A methionine sits among histidines and glutamines on the β-strands of the target, the C1q domain of *Xenopus tropicalis* adipolin, placing a flexible, nonpolar side chain in partly polar surroundings.

Target sequence: YRRVDEGFHCRLKGQVIVDKKTLVELQNFQMPTAKGSFLRGSGLNLATGRFTASVPGIYQFSAHVHIDHSEIKSKAQLRPRDNVRVLICIESMCHRYTSLEVIAGLESNSKIFTVHVQGLLQLQVGQYTSIFVDNSAGAPITVQNGSDFMGILMGL

The binder is a 63-residue miniprotein with two helices.

Starting sequence: DYEEFDSAEEFLDHAIQYYKDELREASRKAREPGEDAEFYRQEEVAYRESIATLKASRRLLRR

All structures and effects described here come from computational prediction, and none is measured. Each variant is made from the running best, initially the starting design, and compared with it.

## Variant 1

The edit p.Thr53Gln is expected to leave affinity about the same. It lengthens a polar side chain on helix 2, but neither design can be placed reliably on the target, so there are no contacts to compare.

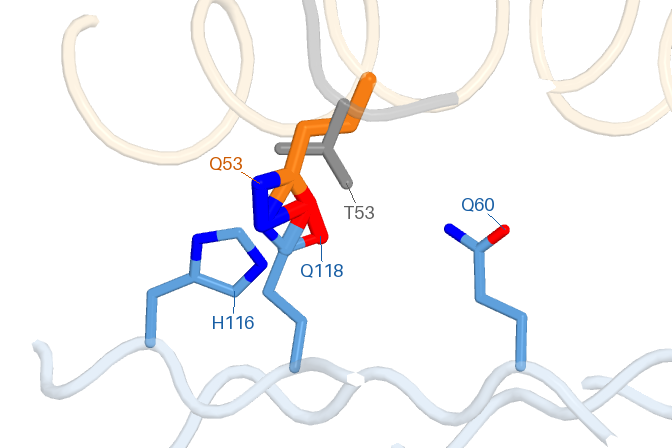
Edit p.Thr53Gln, with the old side chain gray, the new one orange, and target Gln60, His116 and Gln118 blue. Only one of the repeated predictions is pictured each time, with dashes for its possible hydrogen bonds; some don't hold up in repeat predictions, and the text doesn't count them.

## Variant 2

Reduced affinity is expected from p.Ala8Tyr/p.Glu43Trp/p.Ser57His. These edits add bulky rings to both helices. The binding arrangement remains uncertain, leaving the loss unexplained.

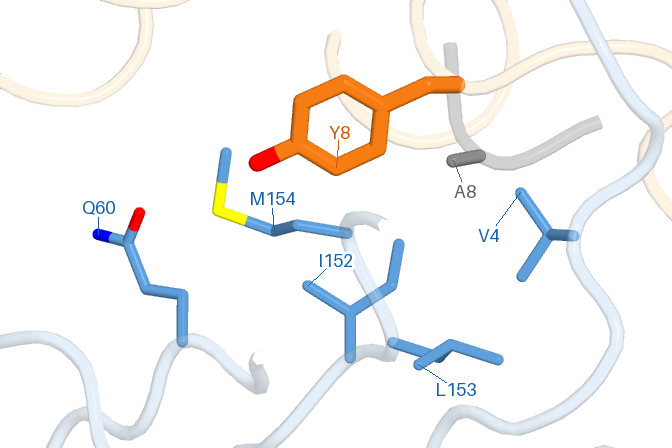
Edit p.Ala8Tyr with target Val4, Ile152 and Met154.

## Variant 3

Together, p.Glu3Gln/p.Ala15Val/p.Phe39Tyr are expected to enhance affinity greatly, and this variant becomes the running best. A defined complex now emerges. Binder Gln3 forms a backbone-to-backbone hydrogen bond with target Phe38, Val15 on helix 1 rests against target His9, and Tyr39 on helix 2 lies on the hydrophobic target pair Ile112 and Phe113. This comparison cannot divide the credit among the edits.

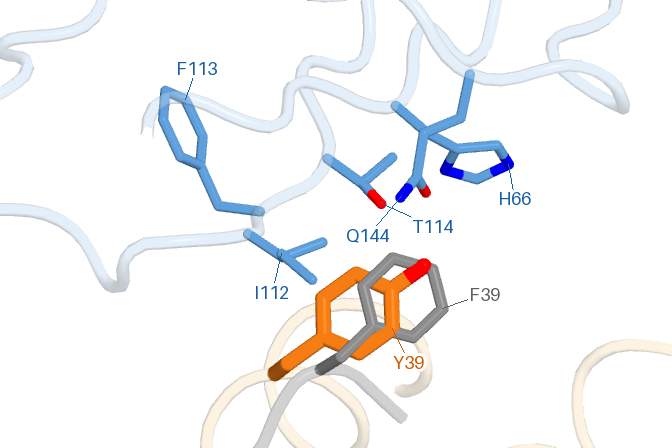
Edit p.Phe39Tyr with target His66, Ile112 and Phe113.

## Variant 4

The combination p.Tyr2Glu/p.Gln3Asn/p.Ser50Leu is expected to reduce affinity. Binder Ser50 hydrogen-bonds to target His64 and His116, which a leucine side chain cannot do. Binder Asn3 leans on target Ala34 and Phe38 without the earlier backbone bond, and Glu2 loses its predecessor's faint contact with target Phe38. The binder shifts, and its Tyr19 leaves target His64 and Asp148. The lost hydrogen bonds are a plausible cause.

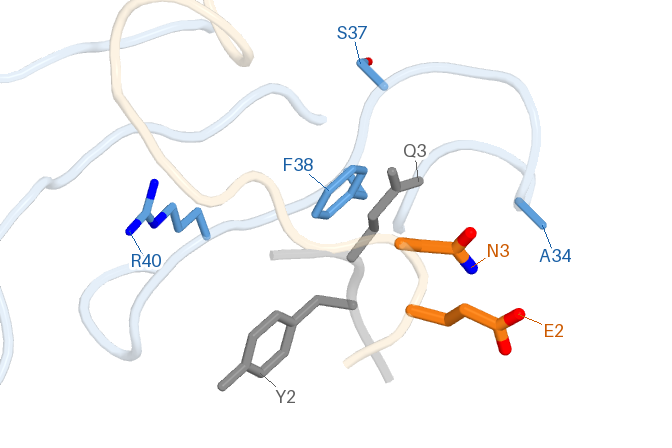
Edits p.Tyr2Glu/p.Gln3Asn with target Ala34, Ser37, Phe38 and Arg40.

## Variant 5

With p.Ser50Asn/p.Leu54Tyr/p.Leu61Met, a large reduction in affinity is expected. In the running best, binder Ser50 bonds to two target histidines, while Leu54 and Leu61 cover target Met150 and Met154, respectively. The variant has no dependable placement. Larger side chains at binder positions 50 and 54 may keep helix 2 from seating against the strands.

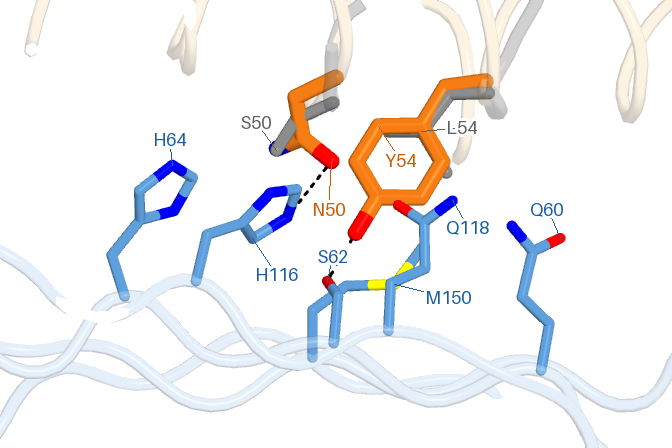
Edits p.Ser50Asn/p.Leu54Tyr with target Gln60, His64, His116 and Met150.

## Variant 6

The reversion p.Tyr39Phe is expected to reduce affinity. Either ring lies against target Ile112 and Phe113, so the comparison isolates a benefit from the tyrosine hydroxyl. The local contacts do not show why, although some contacts near the binder's N-terminus also rearrange. Tyr39 stays in the binder.

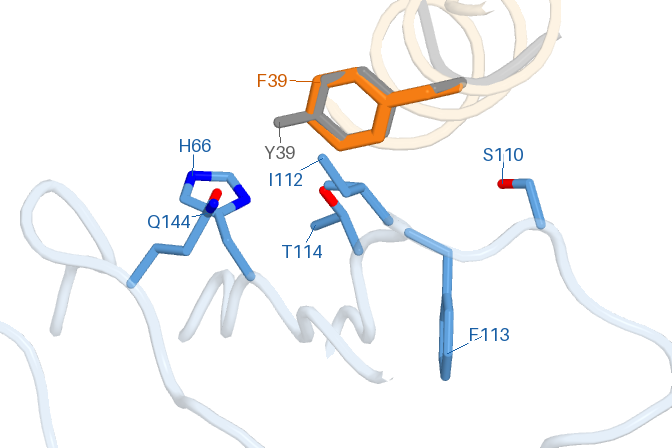
Edit p.Tyr39Phe with target His66, Ile112 and Phe113.

## Variant 7

Little change in affinity is expected from p.Ser7Thr/p.His14Tyr/p.Arg59Ala. Where binder His14 contacts target Phe38, Tyr14 adds hydrogen bonds to target His9 and the backbone of Gly36 and Ser37. Binder Thr7 meets target Tyr1, and binder position 59 makes no lasting contact in either form. Added contacts thus need not improve a prediction, and the running best stands.

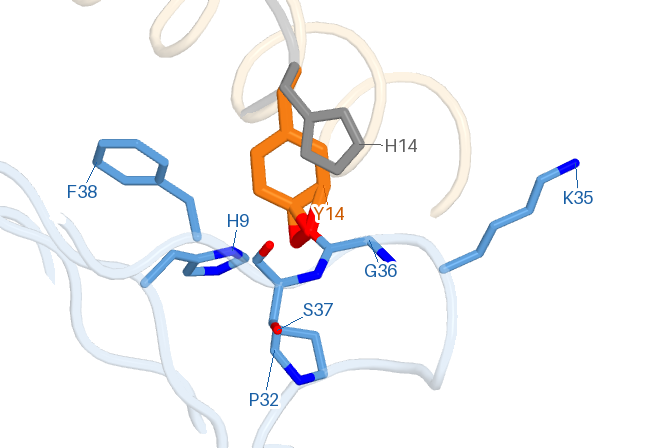
Edit p.His14Tyr with target His9, Gly36, Ser37 and Phe38.

## Variant 8

The edits p.Glu38Ala/p.Glu49Gln/p.Leu54Asn are expected to leave affinity essentially unchanged and are not adopted. Binder Gln49 hydrogen-bonds to target His116, while Ala38 gives up a marginal contact with target Ser110. Binder position 54 trades packing against target Met150 for a hydrogen bond to target Gln60. Binder Val15 now reaches that methionine, perhaps compensating for the missing leucine.

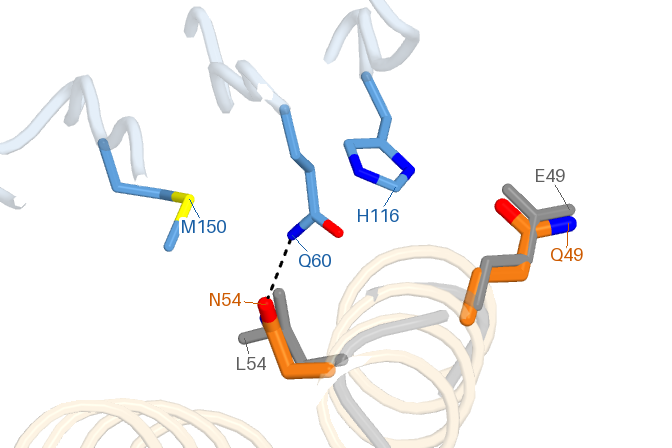
Edits p.Glu49Gln/p.Leu54Asn with target Gln60, His116 and Met150.

## Variant 9

For p.Gln3Leu/p.Glu38Ala/p.Ser57Ala, expected affinity holds about level, and the running best is retained. The backbone at binder position 3 switches its hydrogen bonding from target Phe38 to Ser37 and Leu39. Binder Ala57 keeps contact with target Met154 but loses the serine's bond to target Gln60, and binder position 38 still only grazes target Ser110.

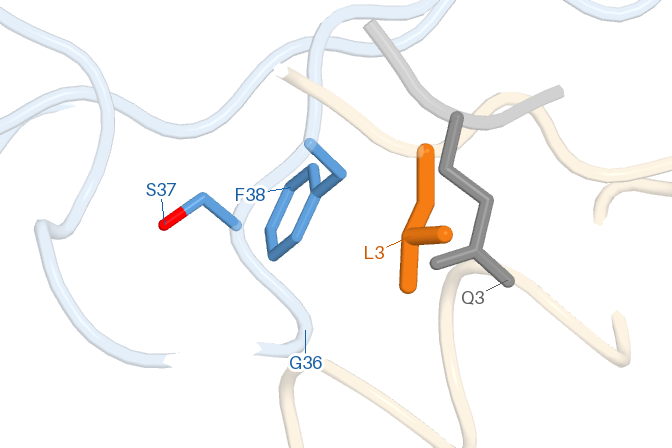
Edit p.Gln3Leu with target Gly36, Ser37 and Phe38.

## Variant 10

The set p.Ser7Thr/p.Glu43Asn/p.Leu54Asn is expected to enhance affinity and is carried forward. Binder Glu43 only skims target His66 and Thr114, whereas the shorter, neutral Asn43 hydrogen-bonds to that threonine. Nearby, binder Tyr39 gains packing and a hydrogen bond with target His66. Binder Asn54 again bonds to target Gln60 as Val15 takes up target Met150, and binder Thr7 remains peripheral.

The edits at positions 7 and 54 both appear in earlier neutral variants, which suggests that Asn43 matters, although no variant isolates it.

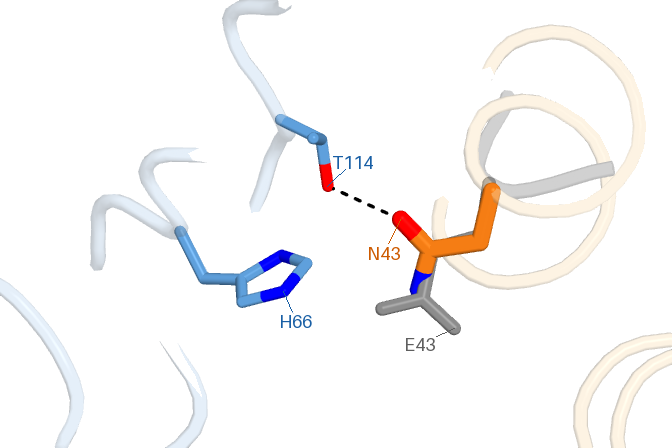
Edit p.Glu43Asn with target His66 and Thr114.

## Variant 11

On its own, p.Asn54Phe is expected to reduce affinity. The ring spreads over target Gln60, Ser62 and Met150 but cannot keep the hydrogen bond to Gln60. Binder Gln42 also loses its bond to target Asn109, and binder Ala46 parts from target His116. A large ring probably fits this partly polar spot less well than a compact amide.

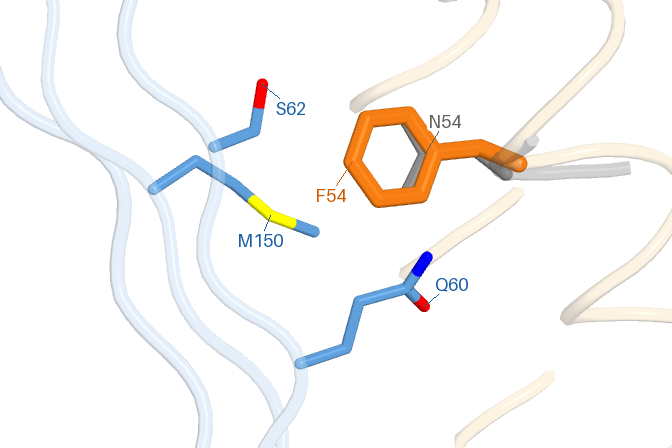
Edit p.Asn54Phe with target Gln60, Ser62 and Met150.

## Variant 12

The edits p.Asp1Trp/p.Phe5Trp/p.Tyr47His are expected to reduce affinity sharply. Beforehand, binder Asp1 hardly meets the target, Phe5 lies on target Ser37 and Phe38, and Tyr47 rests on target His64 while hydrogen-bonding to target His66. Afterwards, no reliable complex is predicted. Histidine may be too short to do both jobs of the tyrosine, though the bulky tryptophans could equally be responsible.

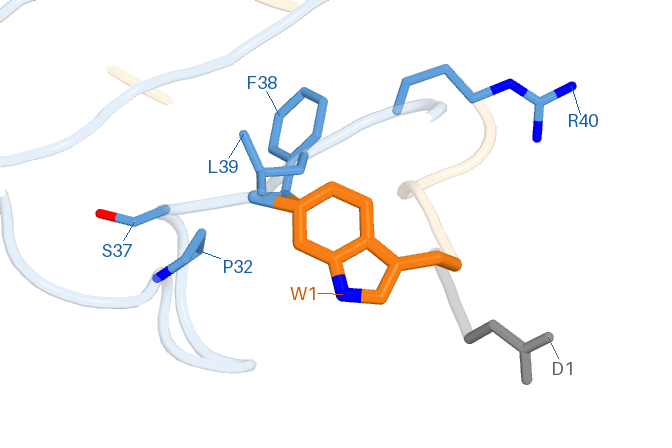
Edit p.Asp1Trp, with the old binder overlaid on the new pose, and target Pro32, Ser37 and Phe38.

## Variant 13

A slight enhancement of affinity is expected from p.Glu38Ala/p.Ala46Leu/p.Ser57Ala/p.Leu61Phe, and all four edits join the running best. Binder Leu46 extends the alanine's contact with target His116 to Thr114, and binder Phe61 reaches target Ile152 as well as Met154. Binder Ala57 forfeits the bond to target Gln60, while binder position 38 stays off the interface. Broader nonpolar packing may just outweigh the lost hydrogen bonds, which include those from binder Gln42 and Glu49.

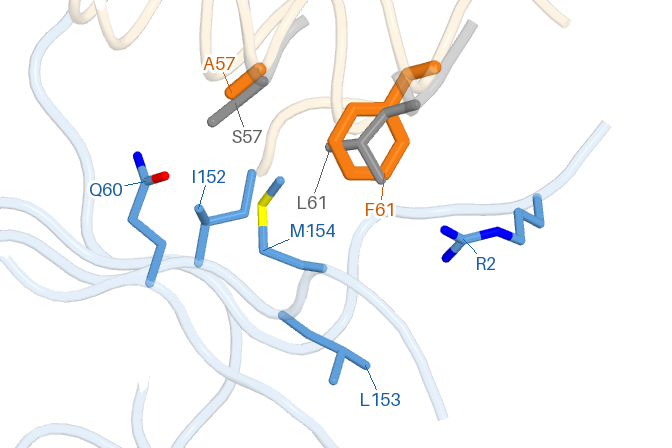
Edits p.Ser57Ala/p.Leu61Phe with target Gln60, Ile152 and Met154.

## Variant 14

The single edit p.Phe11Thr is expected to enhance affinity slightly and is kept. Threonine retains the contacts with target Gly7, Phe8 and Ile152 but releases His9 and Met150. Binder His14 now hydrogen-bonds to target His9 and packs against it and target Pro32. Removing the ring may let helix 1 settle more comfortably, although a few contacts elsewhere are lost.

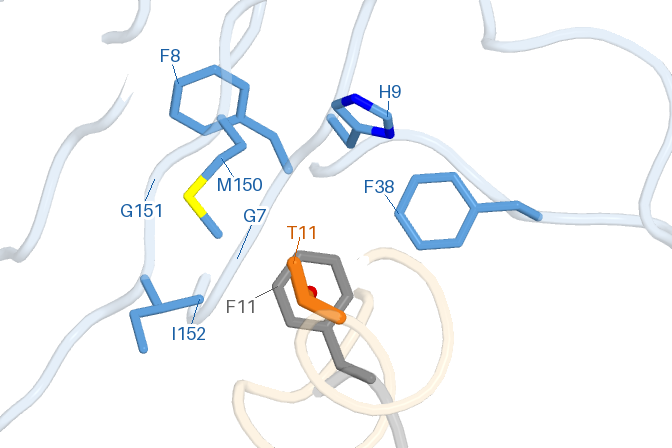
Edit p.Phe11Thr with target Gly7, Phe8, His9 and Ile152.

## Variant 15

In combination, p.Tyr2Trp/p.Tyr18Thr/p.Tyr19Arg/p.Asn54Tyr are expected to reduce affinity greatly, so they are not kept. Binder Thr18 contacts target Gly36 instead of His9 and Pro32, and binder Tyr54 hydrogen-bonds to target Ser62 instead of Gln60. Binder Arg19 replaces the tyrosine's hydrogen bond to target Asp148 with a salt bridge, and Trp2 finds target Arg2 and Val4. The whole binder shifts, drawing its Thr11 off target Gly7 and Phe8 and its Leu12 off target Ile152. The new contacts apparently cannot offset this displacement.

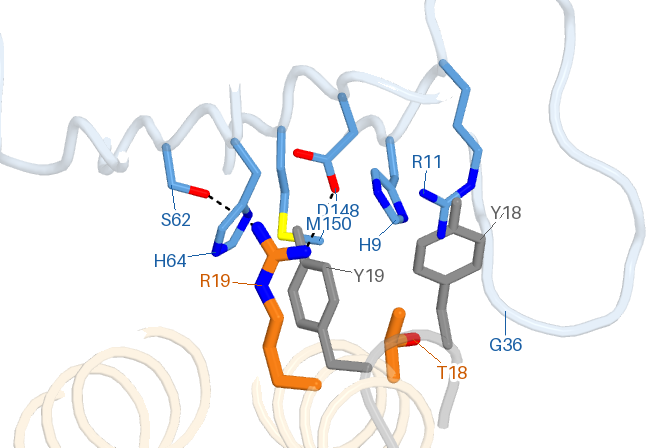
Edits p.Tyr18Thr/p.Tyr19Arg with target His9, Gly36, His64 and Asp148.

## The resulting interface

The best design overall is variant 14, which combines the edits of variants 3, 10, 13 and 14. Its interface is confidently modelled, and its predicted affinity is far above that of the start.

Final sequence: DYQEFDTAEETLDHVIQYYKDELREASRKAREPGEDAAYYRQNEVLYRESIATNKAARRLFRR

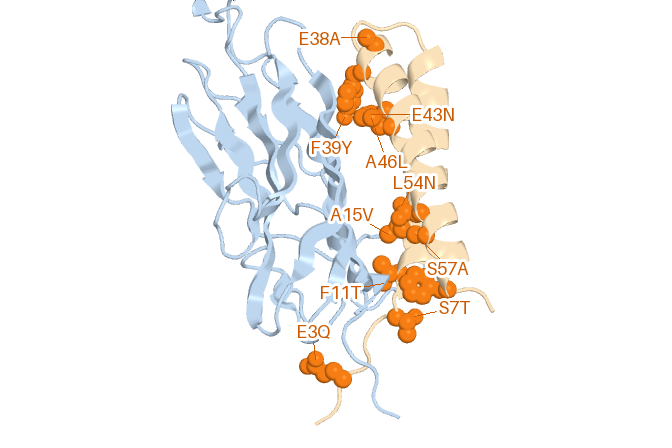
The final complex, with the target pale blue, the binder pale orange and side chains that differ from the start as orange spheres.

The predictions favor a binder that lays both helices across the target's strands. On helix 1, they favor a small Thr11 beside target Gly7 and Phe8, aliphatic Leu12 and Val15 over target Ile152 and Met150, and the rings of His14 and Tyr18 against target His9 and Pro32. Binder tyrosines that both pack and hydrogen-bond suit this mixed surface: Tyr19 at target His64 and Asp148, Tyr39 at target Ile112, Phe113 and His66, and Tyr47 at target His64 and His66.

Along helix 2, the favored pattern has compact polar residues, with Asn43, Ser50 and Asn54 bonding to target Thr114, His64 and Gln60, respectively. Nonpolar Leu46 and Phe61 on that helix cover target His116 and Met154. Only the preferences at binder positions 11, 39 and 54 rest on single edits. The predictions argue against removing the hydroxyl of binder Tyr39 or placing an aromatic ring at position 54 and, less certainly, against enlarging binder Ser50 or replacing its tyrosines at 18, 19 and 47.